A glutamate on a helix of the Pseudomonas protein sirB1 stood out in this binding site, with residues from two loops of the starting nanobody gathered around it. Every structure and every effect on binding described here was computed, not measured.

The target sequence: MIRQFGPTMQLRAEHMTRATPTSMLQRLSRNLRHLHQINDDFLAALKDADRIVELGQATSGDHLARASLYQLLECPQAERFDLERALLLSEDPLQRIELAERLSRLPANHSVH

The starting nanobody: QVKLQESGGGLVQPGESLTLSCAVSVRYGRIAIMGWYRQAPGKQREMVASITSYGTAVYLDSVKGRFTVSRDNTKNTVKLQMNSLKPEDTAIYYCNAQSDFIDPNPDYWGQGTQVTVSS

Predicted starting complex, target first:
């Protein structure tokens, strides 16, 4: 007797469709950001990082990643914004100390003139 | 690709000292938090000492005053000076590092080095 996967596959397909389009796009964008980072394509990585934040539900790690790209691109005002968000969202006491210290070492937010 | 190489473990008598060292090599980004964790048989892994990229150190209460963590950001090395060792300090000690290039799993771990304080 050979058991077919027909009805079981339908139930499994229903469970697989529970992933939201937003969560799937965020996973893809995080993977693409990482790929571009290791290839030194920081402007492309930034586009993926922007998409992750624009989709909503960005994590502390998502903001930290974009802040690090802005650091490499020498954009300290944008870096500060993302570090402040990363700190707000961080639940790790050690990471909060690291982020607070990094923020305190950035140039003051006054150079738009 | 983050690689961690620990050294400095061994067998010592109570009251003696050891220095653990960990060299971290990283392809991209910089290492943010570095530190040392330990795990004794039948116990959970616990943070012993951690140090931020700017030099602020945090310690497990039971080792405070006896252990000192330090780092060299030029060489990406972290050291743990362990003084006044007690049998309770016997454990496998693991180097830990966190990278600025954040992915969901930013933590990197060494293979561990055994520290044994004879009773």
């Amino acid at each position: 007797m050979i058991r077919q996967f027909g009805p079981t596959m339908q139930l499994r397909a229903e469970h697989m469709t529970r992933a939201t389009p937003t969560s799937m796009l965020q996973r893809l964008s995080r993977n693409l950001r990482h790929l571009h980072q290791i290839n030194d394509d920081f402007l492309a990585a930034l586009k993926d990082a922007d998409r992750i934040v624009e989709l909503g539900q960005a994590t502390s790690g998502d903001h930290l990643a974009r802040a690090s790209l802005y650091q490499l691109l020498e954009c300290p005002q944008a870096e500060r914004f993302d570090l402040e968000r990363a700190l707000l969202l961080s639940e790790d006491p050690l990471q909060r100390i690291e982020l607070a210290e990094r923020l305190s070492r950035l140039p003051a937010n006054h150079s738009v003139h | 690709q983050v690689k961690l190489q620990e050294s400095g473990g061994g067998l010592v008598q109570p009251g003696e000292s050891l220095t653990l060292s960990c060299a971290v090599s990283v392809r991209y980004g910089r290492i943010a938090i570095m530190g040392w964790y330990r795990q004794a048989p039948g116990k959970q892994r616990e943070m012993v000492a951690s140090i931020t990229s700017y030099g602020t150190a945090v310690y497990l209460d039971s080792v405070k005053g006896r252990f000192t963590v330090s780092r060299d950001n030029t060489k990406n090395t972290v050291k743990l000076q362990m003084n006044s060792l007690k049998p309770e300090d016997t454990a496998i000690y693991y180097c830990n590092a966190q990278s600025d290039f954040i992915d969901p799993n930013p933590d990197y771990w060494g293979q561990g080095t055994q520290v044994t304080v004879s009773s």

Numbering ran sequentially along each chain, not by an antibody scheme. The glutamate, target E98, shared its helix with the hydrophobic L94 and I97 and the charged E101, R102 and R105. The binder's CDR2 and part of CDR1 covered this face, while its Y28 reached target I38 and D40 and its CDR3 met target Q37, G61, S68 and L72. Each variant was built on the best design so far, called the reference.

Relative to the starting reference, S50V was predicted to bind about the same. The CDR2 serine rested against target L94, and valine did likewise. A nonpolar side chain is a natural partner for leucine, but this swap reached nothing new and was not kept.

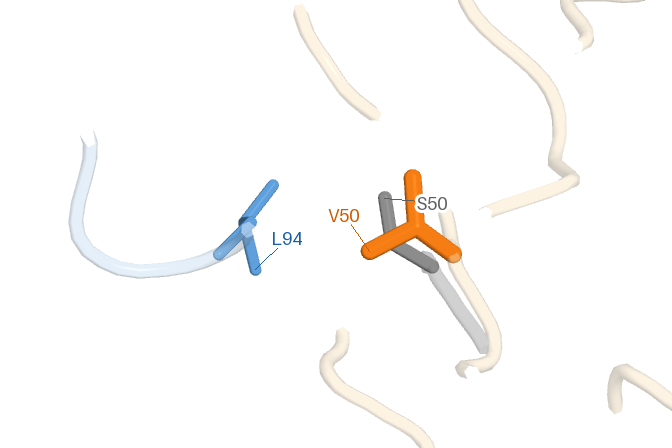
S50V is shown beside target L94, with the old side chain gray, the new one orange and target residues blue. Throughout, dashed lines are the polar contacts of just the one model drawn; the text goes by what most predictions agree on, which may be fewer bonds.

With S53K in place, the binder was predicted to hold the target as before. The CDR2 serine had hydrogen-bonded to target E98 through both backbone and side chain. Lysine found no lasting partner despite its complementary charge, and E98 also lost its salt bridge to binder R30 and its contact with binder Y54. The contacts did not explain why these losses cost so little.

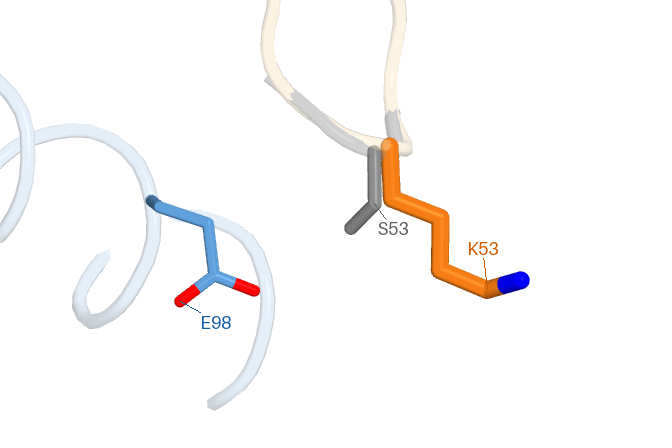
S53K is shown with target E98.

Once S50N/Y54F was introduced, the modelled binder became neither tighter nor weaker. In CDR2, asparagine still touched target L94, and phenylalanine lay along target E98, E101, R102 and R105 just as tyrosine had. The tyrosine's hydroxyl therefore seemed dispensable.

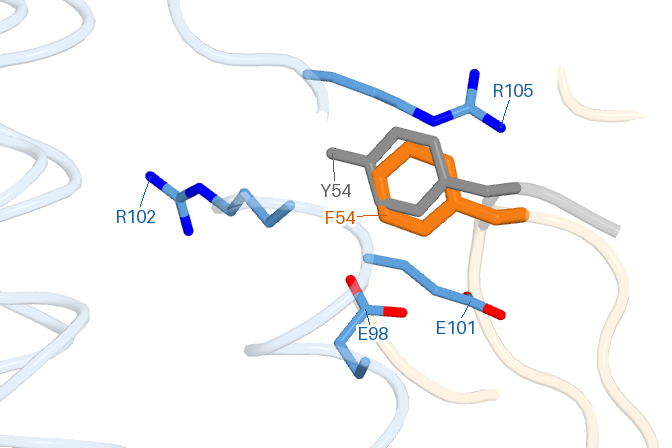
Y54F is shown with target E98, E101, R102 and R105.

Against the reference, T52I was computed to bind about equally well. The CDR2 threonine had touched target I97 and E98 and hydrogen-bonded to E101. Isoleucine gave up that bond and extended to target L94, so added hydrophobic contact may have offset the polar loss.

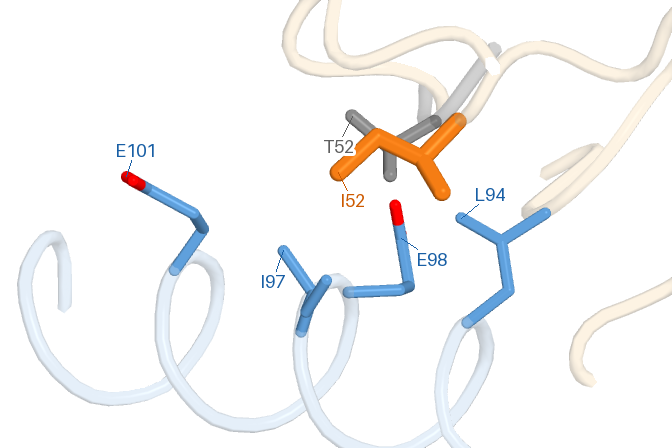
T52I is shown among target L94, I97, E98 and E101.

The Y28F/D100E variant was expected to bind as before. Without its hydroxyl, CDR1 residue 28 lost the hydrogen bond to target D40 and only grazed I38. In CDR3, residue 100 traded a backbone hydrogen bond to target S68 for a salt bridge with R102, while binder F101 left target L72. The gain and losses may have cancelled.

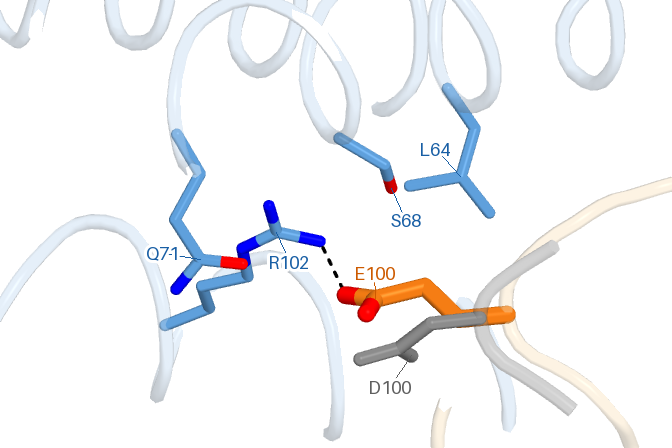
D100E is shown with target L64, S68, Q71 and R102.

Introducing I33A/T52F made the nanobody a far weaker binder in the prediction. I33 in CDR1 had nestled against target L94, Q95 and E98, and T52 in CDR2 against target I97, E98 and E101. The variant could not be placed reliably on the target, so its contacts were unknown. Alanine may have left a hollow, or phenylalanine may have crowded the helix, but neither swap was tested alone.

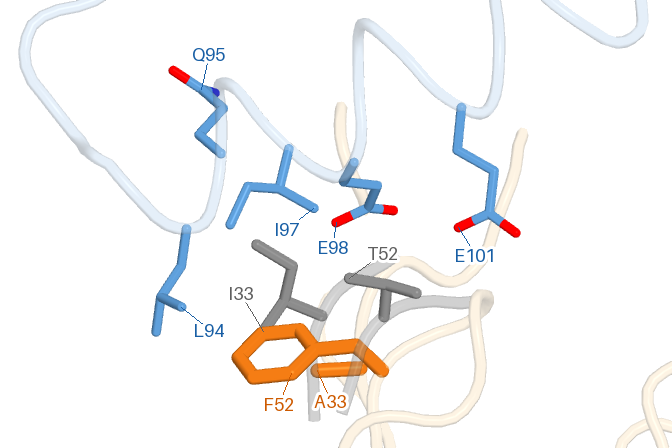
I33A and T52F are shown with target L94, Q95, I97, E98 and E101.

Compared with the reference, I33W was predicted to bind no differently. Tryptophan preserved the isoleucine's contacts with target L94, Q95 and E98 and added D92. This CDR1 position apparently had room for a larger hydrophobic group without rewarding it.

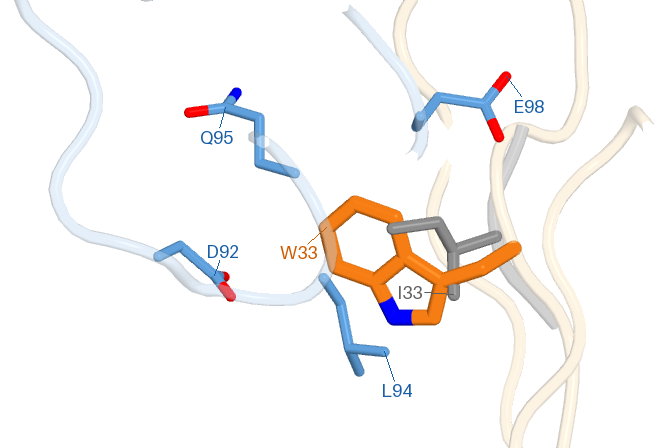
I33W is shown with target D92, L94, Q95 and E98.

Carrying F101A, the binder was computed to grip the target as before. The CDR3 phenylalanine had leaned on target Q37 and L72, whereas alanine touched L64 instead. Losing a whole ring so cheaply suggested that it contributed little in this pose.

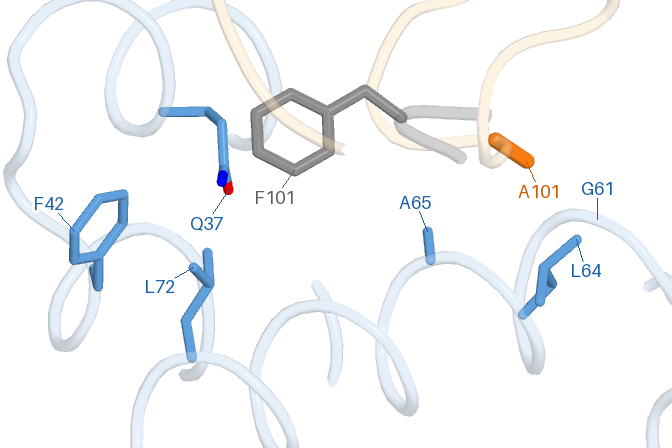
F101A is shown with target Q37, F42, G61, L64, A65 and L72.

A32V/V58F made the predicted binding neither tighter nor weaker. Residue 32 in CDR1 stayed against target E98, and the new CDR2 ring covered target I97 as well as L94. Elsewhere, binder D100 rearranged its hydrogen bond to target S68, binder F101 lost target L72, and binder D103 approached the like-charged target D62. Those shifts may have absorbed any benefit.

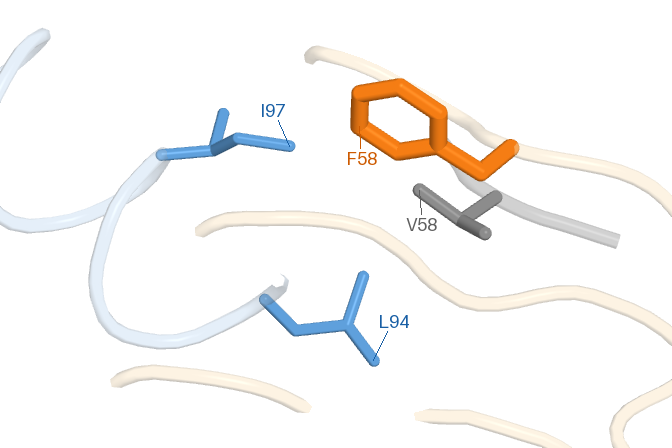
V58F is shown beside target L94 and I97.

Relative to the reference, Y28F/F101Y was expected to bind about the same. Binder residue 28 lost its hydrogen bond to target D40 and settled against Q37 and I38. The new CDR3 tyrosine retained target Q37 and L72, added F42, S68 and L69, and made a backbone hydrogen bond to Q37. The broader contact brought no net gain, so the starting design remained the reference.

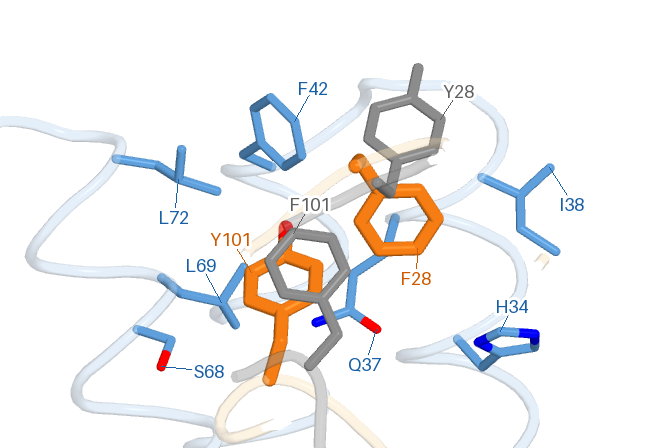
Y28F and F101Y are shown with target H34, Q37, I38, F42, S68, L69 and L72.

With N105D/P106A in place, the binder was predicted to hold the target more tightly. Neither original CDR3 residue had a stable partner. Now the pose shifted, binder A106 met target M9, and binder P104 settled onto target L64 and A65. Removing a rigid proline may have let the loop reach these hydrophobic surfaces, even though the new aspartate sat near the like-charged target D62. Neither swap could be credited alone, and both entered the reference.

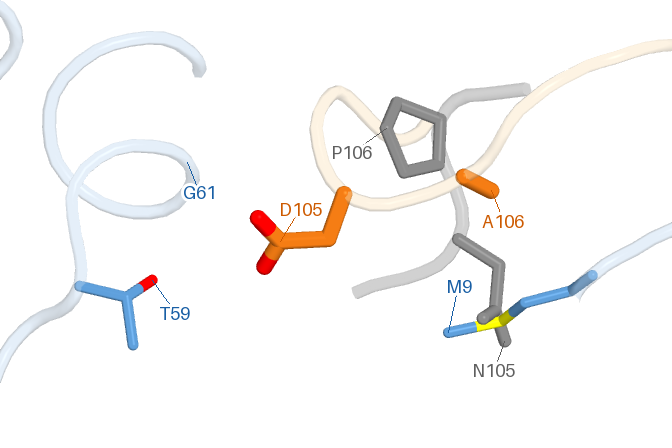
N105D and P106A are shown with target M9, T59 and G61, the old binder laid onto the new pose.

Once Q98R was introduced, the modelled binder became tighter. The CDR3 glutamine had merely brushed target Q95, whereas arginine formed a salt bridge with target D92. A long, positive side chain plausibly suited this acidic loop residue. Binder S50 also regained target L94, and binder D105 hydrogen-bonded to target T59. The swap was carried forward.

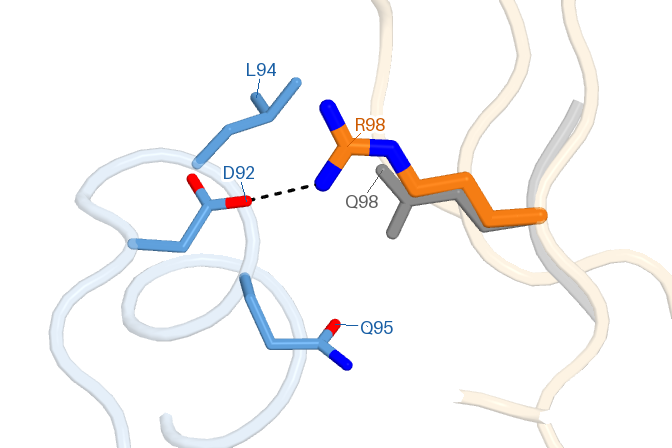
Q98R is shown with target D92, L94 and Q95.

Against this updated reference, A32P was computed to bind about the same. Proline sat against target E98 as the CDR1 alanine had. Around it, contacts were reshuffled: binder T52 moved from target I97 to L94, binder R30 and D105 gained target R102 and R12 respectively, and binder I33 and S50 lost target E98 and L94. The exchange appeared roughly even.

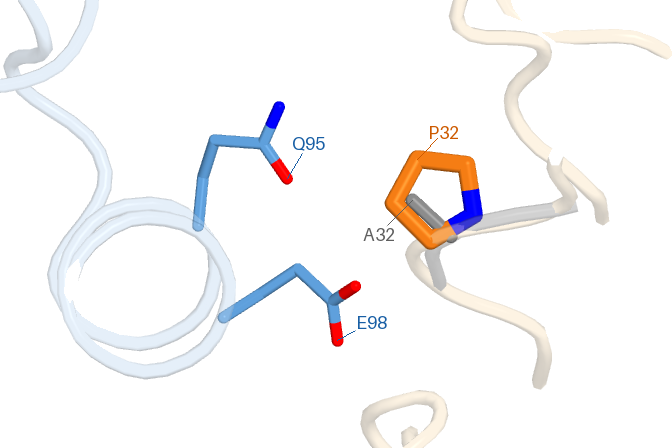
A32P is shown with target Q95 and E98, the old binder laid onto the new pose.

The S53I/Y54V variant was expected to bind more loosely. Isoleucine touched target E98 but lacked the serine's hydrogen bonds, and valine reached only target E101 where tyrosine had also covered E98, R102 and R105. Binder T52 lost target I97, and binder I102 lost a backbone hydrogen bond to target R33. Since S53K had earlier shed the serine's bonds harmlessly, the missing ring was the likelier cause, though no variant isolated it.

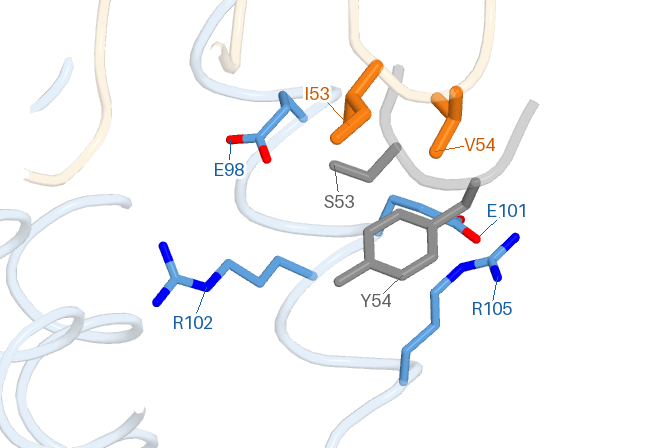
S53I and Y54V are shown with target E98, E101, R102 and R105.

Introducing V58K gave neither a tighter nor a weaker predicted binder. The CDR2 valine had rested on target L94, while lysine only skimmed L94 and I97. Close packing seemed optional at this position.

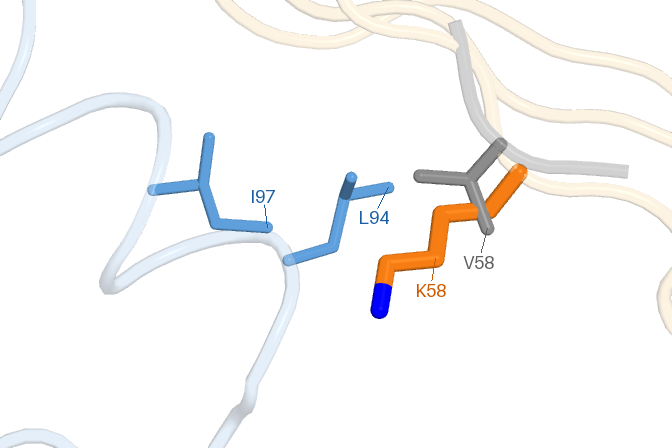
V58K is shown beside target L94 and I97.

Compared with the reference, Y54F alone was predicted to bind about equally well. The CDR2 ring slipped off target E98 but still lay along E101, R102 and R105. Aromatic faces can sit well against such long charged side chains, which may explain why either ring served.

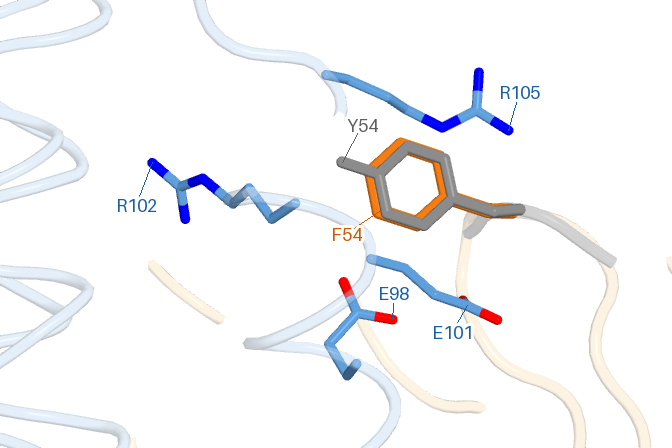
Y54F is shown against target E98, E101, R102 and R105.

With R27K, the binder was computed to hold the target as before. Neither arginine nor lysine at this CDR1 position made a persistent contact, and the charge was conserved, so little had changed for the target.

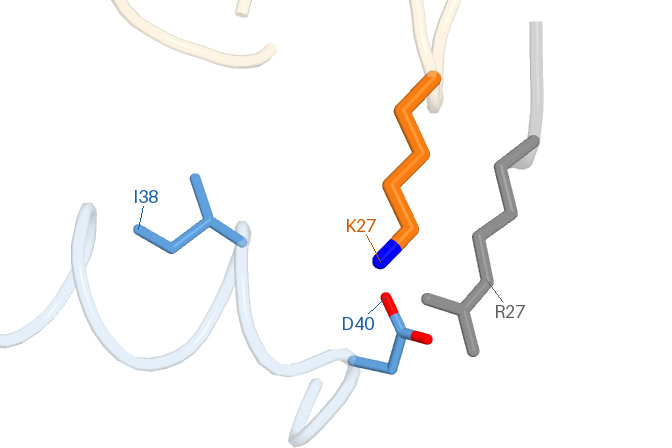
R27K is shown with target I38 and D40.

Once Y28F/S53Q was introduced, predicted binding grew neither stronger nor weaker. Phenylalanine lay against target D40 and F42 without the tyrosine's hydrogen bond to D40. Glutamine still hydrogen-bonded to target E98, though the backbone bond was gone. Binder I33 and T52 also let go of target Q95 and I97 respectively, at no evident cost.

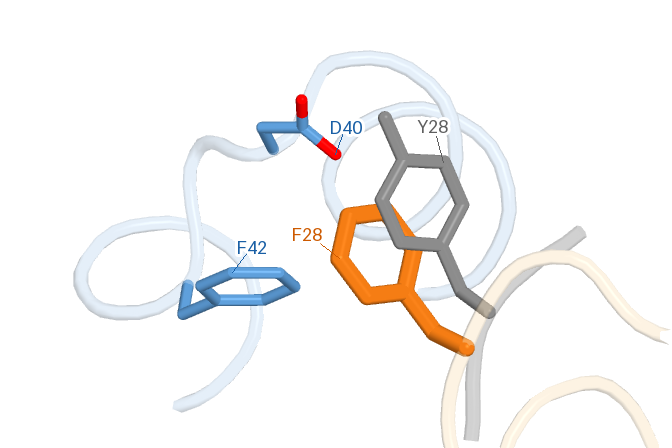
Y28F is shown with target D40 and F42, the old binder laid onto the new pose.

Relative to the reference, Y28S was predicted to bind better. Tyrosine had touched and hydrogen-bonded to target D40, whereas serine bonded to the backbone of target Q37. Binder R27 came to rest on target I38, while binder I33 lost target Q95. A short polar side chain may have let CDR1 sit closer, something the bulky phenylalanine in earlier variants would not have offered. The swap was kept.

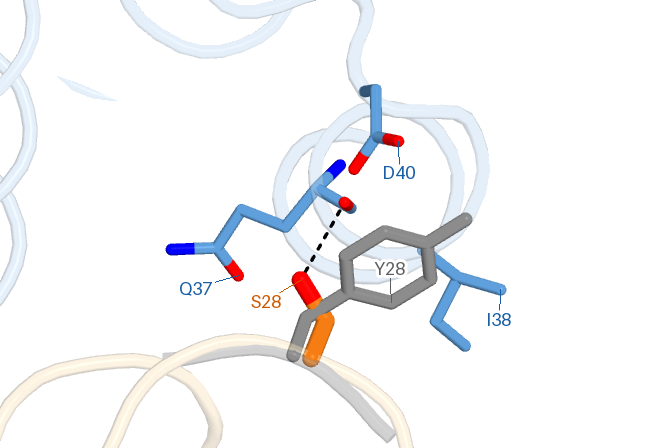
Y28S is shown with target Q37, I38 and D40, the old binder laid onto the new pose.

The best design overall carried Y28S/Q98R/N105D/P106A. It was predicted to bind far better than the starting nanobody, and its interface was modelled with confidence.

Its sequence: QVKLQESGGGLVQPGESLTLSCAVSVRSGRIAIMGWYRQAPGKQREMVASITSYGTAVYLDSVKGRFTVSRDNTKNTVKLQMNSLKPEDTAIYYCNARSDFIDPDADYWGQGTQVTVSS

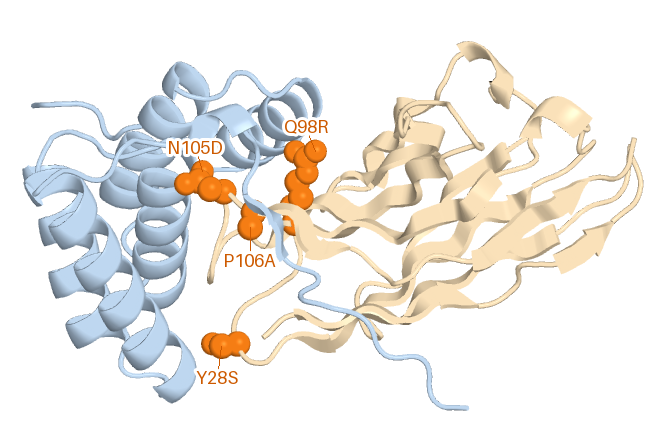
The final complex is shown with the target pale blue, the binder pale orange and the side chains that differ from the start as orange spheres.

The predictions favored a binder that kept its hold on the helix around target E98. That meant a sizeable hydrophobic residue at binder position 33, a compact branched one at 52 and an aromatic ring at 54, with binder T52, S53 and T56 supplying hydrogen bonds to target E98 and E101. Extra bulk or positive charge on this face earned nothing. The combinations to avoid were shrinking 33 while putting a ring at 52, and replacing both 53 and 54 with aliphatic residues.

The predicted gains lay beyond that helix. They favored a small hydrogen-bonding residue at binder position 28 for the backbone of target Q37, arginine at 98 for target D92, and aspartate with alanine at 105 and 106 beside target H15, T59 and M9. In that arrangement, binder F101 and P104 covered hydrophobic surface including target F42, L64, A65 and L72, while binder D107 and W109 paired backbone to backbone with target Q10 and T8.